# A nanobody against a Comamonadaceae lipocalin-like protein: review of the interface

A methionine on a loop of the target is the most distinctive residue of this site, with side chains from the nanobody's framework and all three CDRs gathered around it. The target is a lipocalin-like domain-containing protein from Comamonadaceae, possibly one domain of it, and the binder is a 116-residue VHH. Every structure and binding outcome described here is computed, not measured.

Target sequence: MTGSFLQRVLAALLLGLCLNAAAAEPTDPCPTPTNVTPQQLVGLWRAEFMGQPHGGTLLLEPHREYAQSLSGEINRDGHRARVAADLEEGEFTLEESADGQRITATWLGDVVDGSCGKEIRGRREGGWDGTLPFVLRKLP

Starting nanobody: EVQLVESGGGLVQPGRSLTLSCAASGFTVSEFISGWYRQAPGKQRELVAAIVDHYTGYADSVKGRFTISRDNAKNSIYLQMNSLRPEDTALYYCAAGDYATGEYYWGQGTQVTVSS

Predicted starting complex, target first:
């Protein structure tokens, strides 16, 4: 029986009981990529690029004007830039501005499944080093 | 033991194509940033192409001519080199970077020579 009404009701009740378990809490310590919120990205991140052993440090903080956006700063090899970032359905976007006026680089990536919102992989375009894939790892 | 083994190098004429392969063992290639470097005689080793997941990046000198790819089932990465030029002549190295430790792993290299 593909869906006797009683079986579907019982399944919903069982799902309701499971949703009362800690795994359904909004503060899930290991959300799936589409359930990661921008607030969960707030903090300090390590950026890694192939061929750049010093990497970079990215600070993300809540955006003052847009509550679901992020702002911050990146420092790579002594080059500092302001950033603005967004997260939508596990897709991460970030724009750098070295002078605060024009975009000097863009990042597009995805939250890594199984990383609990703590790893993002993607591609950075622009700036003095062209196009490079990246890994972002959130620091404790 | 981590190993990277390159193959596919050789002597080719300008304008022709060549595919380099790199078989990885001792680690899962999808968990690292991987790529190809090259070193021409008397020059420093330079990054040619890099990949993590489906994201790729290229040196300006090869962009539009070279394509990096990865086959996770074979634990391998590849470099498709089209429209080869004499300045592409180099020893090509497969490399993988463990971004958690900062360590890089290197193959022994495969020679590509482009000349008439």

Numbering runs sequentially along each chain, not by an antibody scheme. In the starting design, binder residues I33, Y37, L47, A50 and Y104 surround that methionine, target M50, and both tyrosines hydrogen-bond to the backbone of target G51. On the neighbouring strands, target R121 meets binder S30, V52, D53, Y55 and Y99. Each variant is made from the parent, meaning the best design so far, and is compared with it.

## CDR1, between target M50 and R121

The first variant combines I33N and S34L in CDR1, and predicted binding is far weaker. In the parent, I33 lies against target M50 and V135, while S34 only grazes M50. The variant cannot be placed reliably on the target. A polar amide may be a poor partner for two hydrophobic side chains, and leucine may need more room than serine leaves, but the two effects cannot be separated.

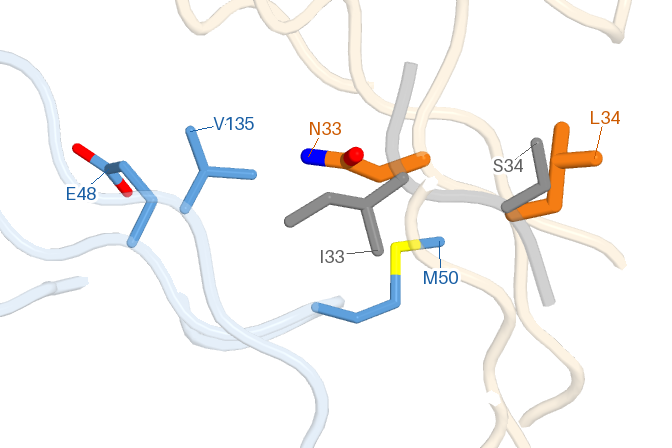
I33N and S34L near target E48, M50 and V135, with old side chains in gray, new ones in orange and target residues in blue. Throughout, dashed lines are the polar contacts of just the one model drawn; some don't hold up in repeat predictions, and the text doesn't count them.

S30E, also in CDR1, leaves predicted binding about the same. Serine and glutamate both make a backbone hydrogen bond to target R121. A main-chain contact asks little of the side chain, which probably explains the tolerance, and the added negative charge finds no salt bridge. The parent keeps S30.

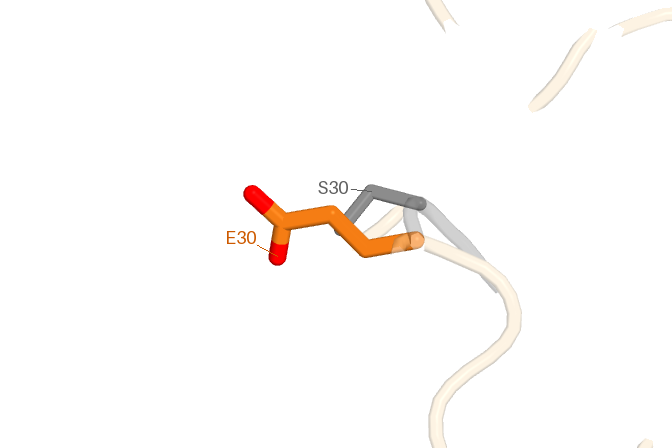
S30E in CDR1, with no target residue close enough to be drawn.

## CDR2 and its neighbours along the target strands

With Y55R in CDR2 and G97P in CDR3, predicted binding becomes much weaker. The parent's Y55 rests on target G109, R121, G122 and R123 and hydrogen-bonds to D110, whereas G97 has no steady contact. No dependable pose emerges for the variant. Arginine would bring a positive charge beside two target arginines, and proline could restrict the CDR3 backbone, so either mutation may be responsible.

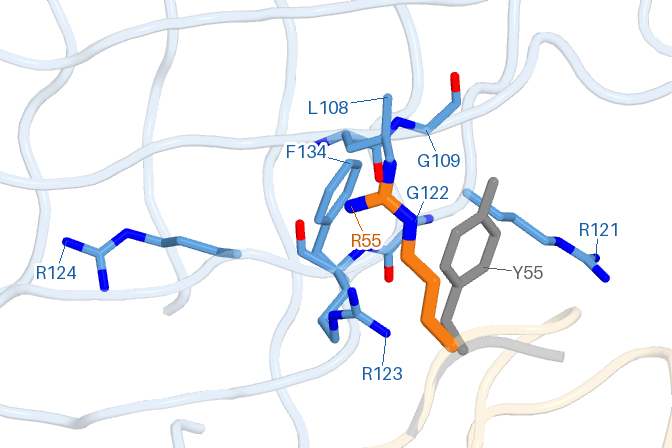
Y55R laid onto the parent's pose, among target L108, G109, R121, G122 and R123.

A50Y, at the start of CDR2, weakens predicted binding. The binder's alanine sits against target M50 and P133. The tyrosine instead touches target L44 and T57, with the nanobody in a different pose. A likely reading is that the space between M50 and P133 suits a methyl group and cannot take a ring without rearrangement.

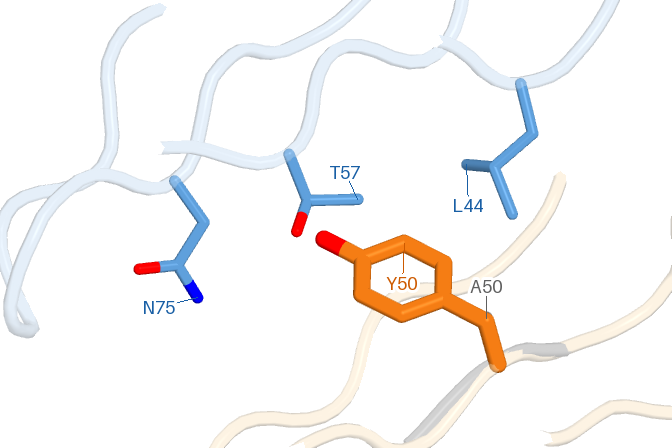
A50Y with the parent laid onto the new pose, near target L44, T57 and N75.

The CDR2 pair V52R and D53Q gives far weaker predicted binding. In the parent, V52 contacts target R121 and P133, and D53 lies along R121 and forms a salt bridge with it. The variant has no trustworthy placement. Together the mutations remove the negative partner of R121 and put a positive charge next to it, a plausible cause, though the share of each is unknown.

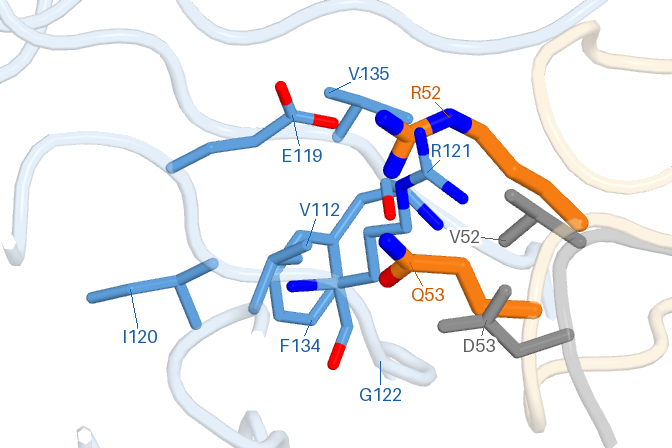
V52R and D53Q superimposed on the parent's pose, near target E119, R121, G122, F134 and V135.

T56Q makes no appreciable difference to predicted binding. Like the threonine it replaces, this CDR2 glutamine only brushes target R123, T131 and P133. The position seems to lie at the rim of the interface, where one neutral polar side chain can stand in for another. The mutation is not carried forward.

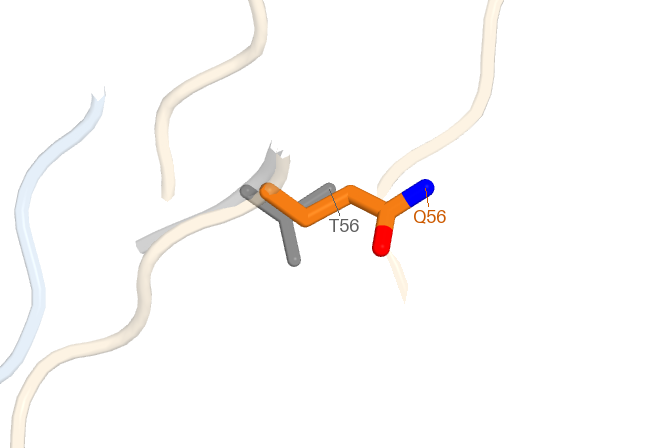
T56Q in CDR2, with no target residue within drawing range.

When H54R and G57S enter CDR2 together, predicted binding is much weaker. Neither original residue has much contact to lose: H54 just reaches target D110, and G57 skims target T131, L132 and P133. The variant's pose is uncertain, and these light contacts neither explain so large a change nor show which mutation causes it.

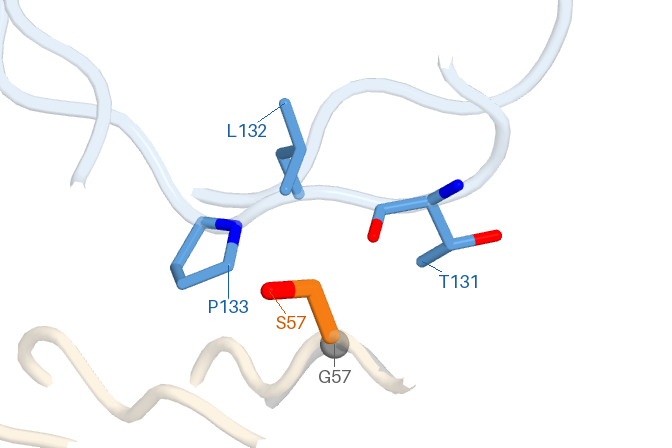
G57S laid onto the parent's pose, beside target T131, L132 and P133.

Y55D in CDR2, paired with Y104F in CDR3, makes predicted binding far weaker. Aspartate removes the ring that covers target R121 to R123 and puts a carboxylate near target D110. Phenylalanine keeps a ring that could meet target M50 but lacks the hydroxyl, which may supply the hydrogen bond from Y104 to the backbone of target G51. With no reliable pose for the variant, both explanations are inferred from the parent.

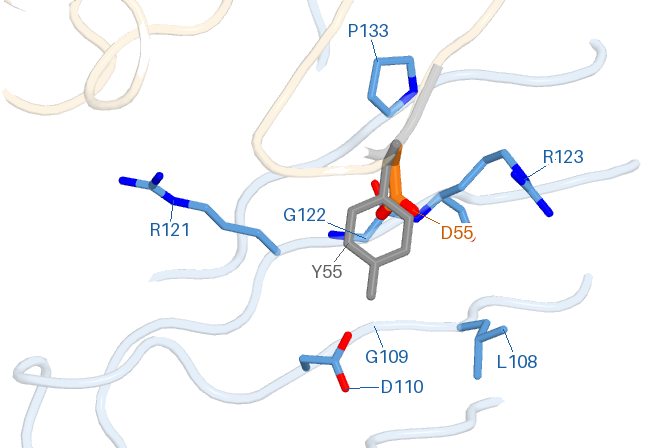
Y55D placed on the parent's pose, with target G109, D110, R121, G122 and R123 around it.

## The edges of the M50 pocket and the P133 strand

Predicted binding for the CDR1 pair S30D and G35W is weaker than for the parent. S30 makes its backbone hydrogen bond to target R121, and G35 lightly touches target M50; the variant settles into no clear pose. Since position 30 tolerates glutamate, suspicion falls on tryptophan crowding the methionine, although G35W is not tested alone.

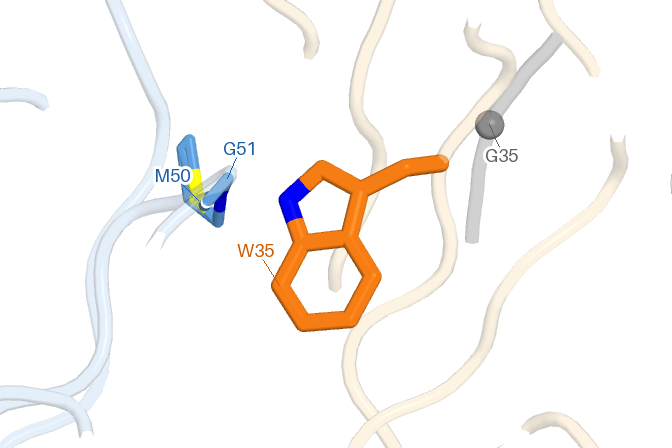
G35W beside target M50 and G51.

Y58F in CDR2 leaves predicted binding essentially unchanged. Either ring makes only glancing contact with target T131, so the hydroxyl appears to contribute little. Binder Y55 also loses its contact with target G109, at no evident cost. The parent retains Y58.

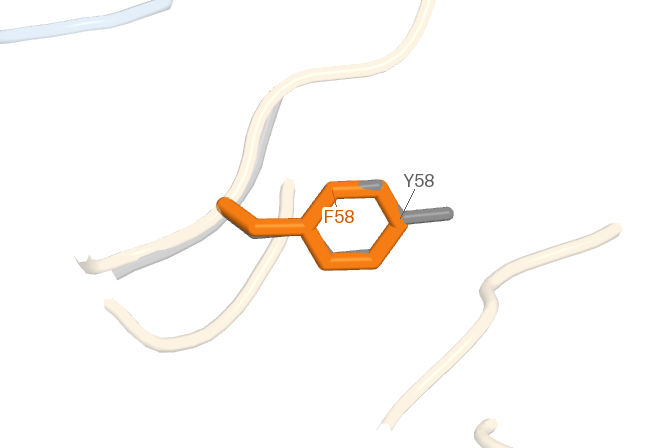
Y58F in CDR2, with no target residue near enough to appear.

G57S on its own makes predicted binding far weaker. The glycine only skims target T131, L132 and P133, yet with serine there is no convincing pose. Glycine may allow a close approach to this strand, or a CDR2 backbone shape that serine disfavors. This mutation is enough to account for the result of H54R with G57S, which therefore says little about position 54.

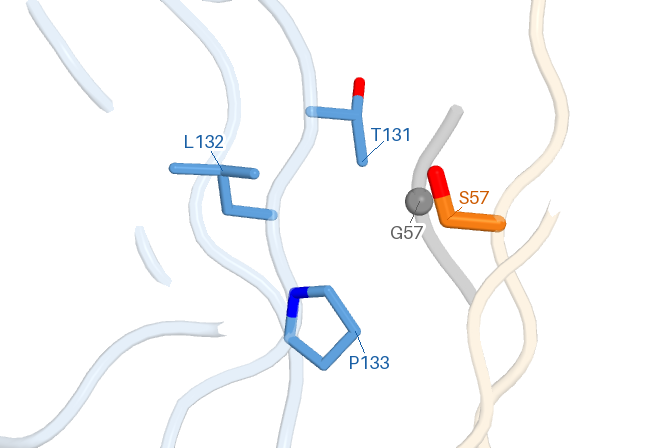
G57S next to target T131, L132 and P133.

## CDR3 over target V135

Y99P in CDR3 makes predicted binding stronger. The tyrosine lies against target E48, V135 and R137 and hydrogen-bonds to E119 and R121, while proline keeps only the contact with V135. Elsewhere, binder E31 gains a backbone hydrogen bond to target R121, Y55 loses touch with target G109, and Y104 loses its bond to the backbone of target G51.

These contacts do not explain the gain. Proline may hold CDR3 in a suitable shape, or the tyrosine may fit awkwardly among the charged residues despite its bonds. The Y99P variant becomes the parent.

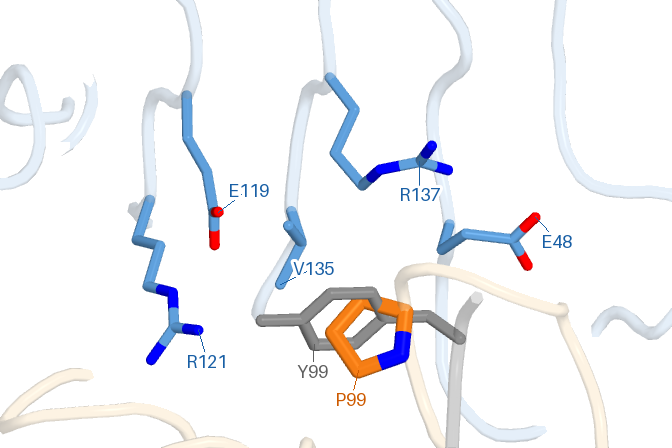
Y99P with target E48, E119, R121, V135 and R137.

## CDR2 and CDR3 near target D110 and E48

Y55D, as the only mutation to the new parent, gives much weaker predicted binding. Y55 here hydrogen-bonds to target D110 and lies across R121, G122 and R123, and the aspartate variant cannot be placed with confidence. An acid might seem suited to two arginines, but it is short, offers no broad face for packing and may be repelled by D110.

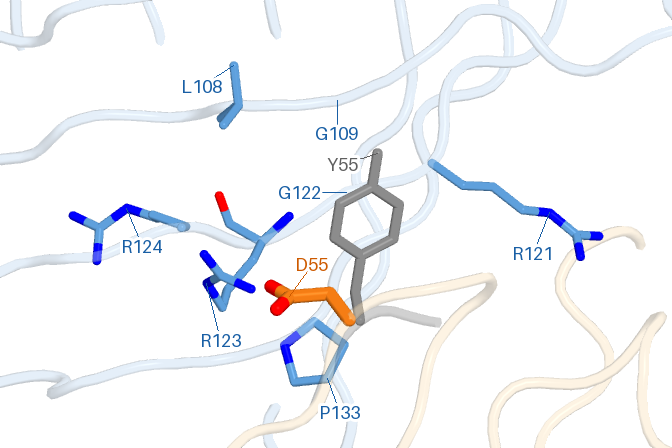
Y55D overlaid on the parent's pose, near target L108, G109, R121, G122 and R123.

Combining V52I with Y55Q in CDR2 also leaves predicted binding far weaker. The parent's V52 touches target R121 and P133, close to where Y55 covers R121 to R123, and the variant yields no credible pose. Glutamine is neutral and can hydrogen-bond, so the result fits a need for the ring itself. Crowding by the extra carbon of isoleucine cannot be excluded.

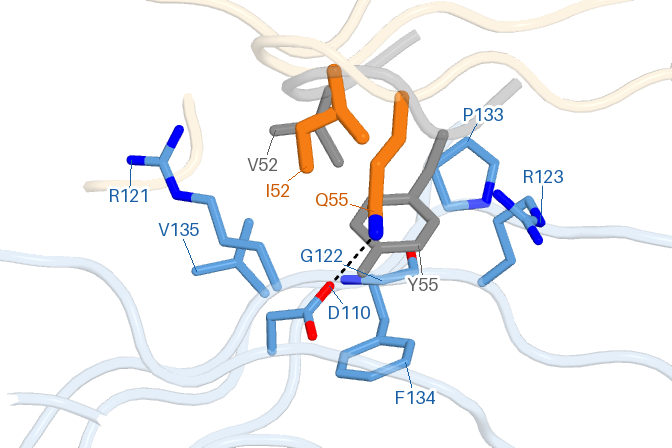
Y55Q and V52I among target D110, R121, G122, R123 and P133.

For Y55D with T56E, predicted binding is again much weaker. The mutations replace the tyrosine bonded to target D110 and a threonine that only grazes target R123, T131 and P133, and the resulting pose is unreliable. Y55D alone has a similarly large effect, so the most that can be said of T56E is that it does not compensate.

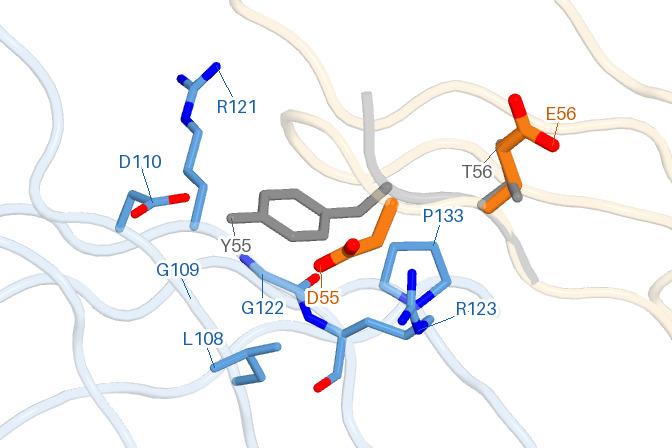
Y55D and T56E laid onto the parent's pose, near target D110, R121, R123 and P133.

H54K in CDR2 and G97K in CDR3 together make predicted binding far stronger. Where histidine just reaches target D110, K54 forms a salt bridge with it. Where glycine brushes target M50, K97 lies against the methionine, forms a salt bridge with target E48 and hydrogen-bonds to the backbone of F49. Binder Y104 trades its bond to the F49 backbone for bonds to the backbones of target G51 and Q52. At target R121, the backbone bond from E31 and the packing of D53 are lost, although the D53 salt bridge remains.

Lysine probably suits both places because it can reach an acidic residue that has no salt bridge to the parent. How the gain divides between the two is unknown. Both are carried forward into the new parent.

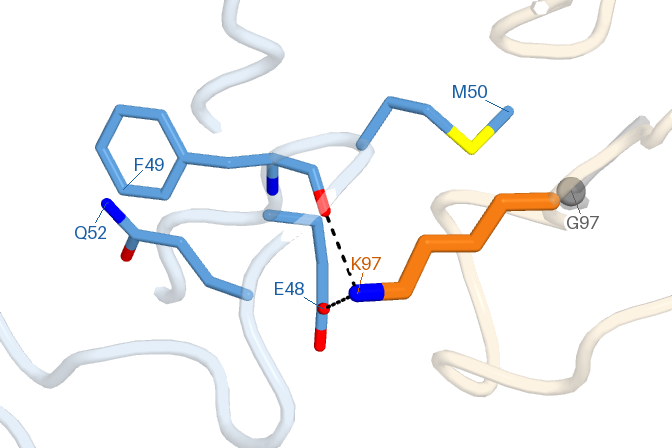
G97K with target E48, F49, M50 and Q52.

## The hydrophobic patch of M50, P133 and V135

A50W in CDR2 with P99L in CDR3 results in weaker predicted binding. Tryptophan gives up the alanine's contact with target M50, spreads over R123, T131, L132 and P133, and hydrogen-bonds to the T131 backbone. Leucine keeps the proline's contact with target V135, reaches R121 and makes a backbone hydrogen bond to R137.

Their neighbours shift too: binder I33 leaves target E48 and F49 for P133, Y55 leaves target R121 for L108, and D53 regains its packing against R121. The added bulk seems to displace a better fit. That agrees with A50Y, though losing the proline may also matter, and the parent stays as it is.

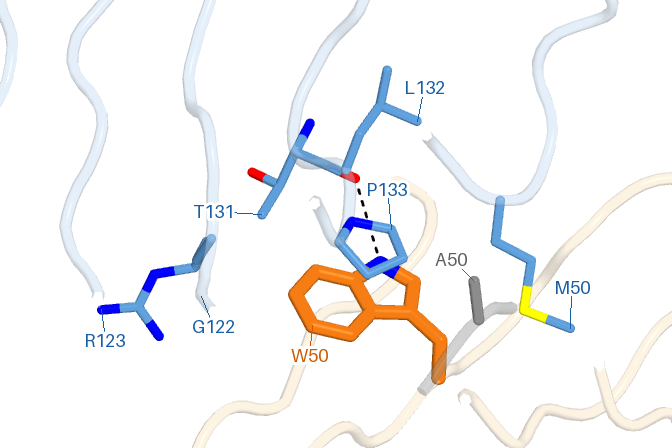
A50W among target M50, R123, T131, L132 and P133.

With I33F in CDR1 and K97L in CDR3, predicted binding is weaker. Phenylalanine keeps the isoleucine's contacts with target E48, F49, M50 and V135 and adds P133 and F134. Leucine still touches target M50 but loses the salt bridge to E48 and the bond to the F49 backbone, while binder Y104 loses its bond to target Q52. The lost polar contacts are a likely cause, although the larger ring at 33 may contribute. Neither mutation is kept.

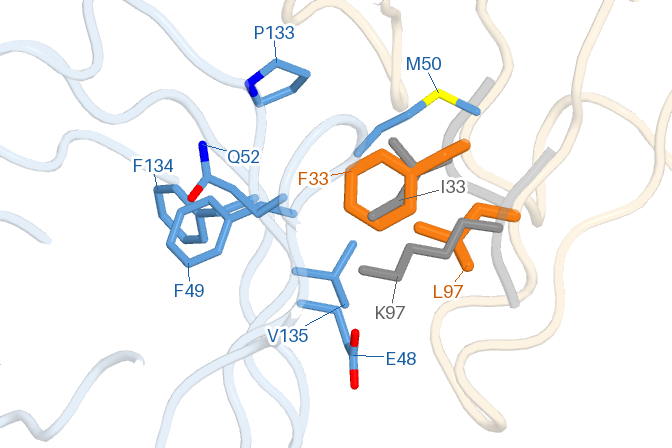
I33F and K97L with target E48, F49, M50, Q52, P133, F134 and V135.

## The whole interface

The best design overall carries H54K, G97K and Y99P, and its predicted binding is far stronger than that of the starting nanobody. Its interface is modelled with confidence and also includes a backbone hydrogen bond from binder T101 to target R46.

Final nanobody: EVQLVESGGGLVQPGRSLTLSCAASGFTVSEFISGWYRQAPGKQRELVAAIVDKYTGYADSVKGRFTISRDNAKNSIYLQMNSLRPEDTALYYCAAKDPATGEYYWGQGTQVTVSS

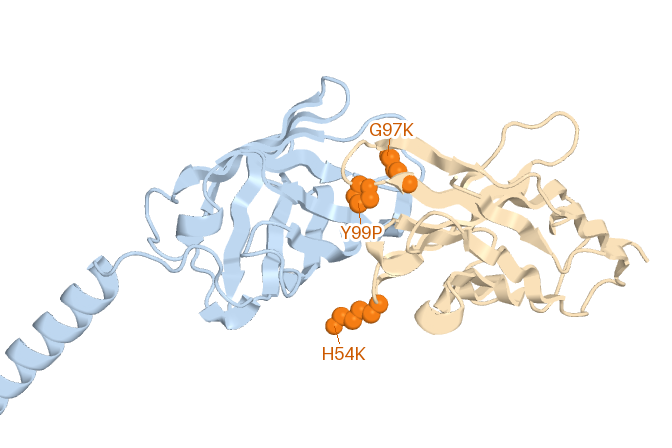
The whole final complex, with the target in pale blue, the binder in pale orange and the side chains that differ from the start as orange spheres.

## What this target wants from a binder

The predictions favor a close hydrophobic fit around target M50, P133 and V135, built from binder I33, Y37, L47, a small A50, V52 and Y104. The two tyrosines also hydrogen-bond to the backbone of the methionine's loop. Over V135, proline at binder position 99 is preferred to tyrosine, even though it touches less of the target.

Around that core, the predictions favor matched charges: binder D53 against target R121, and lysines at 54 and 97, introduced as a pair, against target D110 and E48. The clearest single-residue preferences are tyrosine at binder position 55, lying across target R121 to R123, and glycine at 57 beside the P133 strand. Binder positions 30, 56 and 58 accept S30E, T56Q and Y58F with no predicted benefit.

The changes to avoid, on these predictions, are a large aromatic at binder position 50, loss of the ring at 55 and even a small side chain such as serine at 57. Paired mutations also argue, less firmly, against a polar residue at 33, bulk at 35, a positive charge at 52 and removal of the charges at 53 or 97. Extra contact area alone is a poor guide here, since the models favor side chains that fit the available space and complement the nearby charge.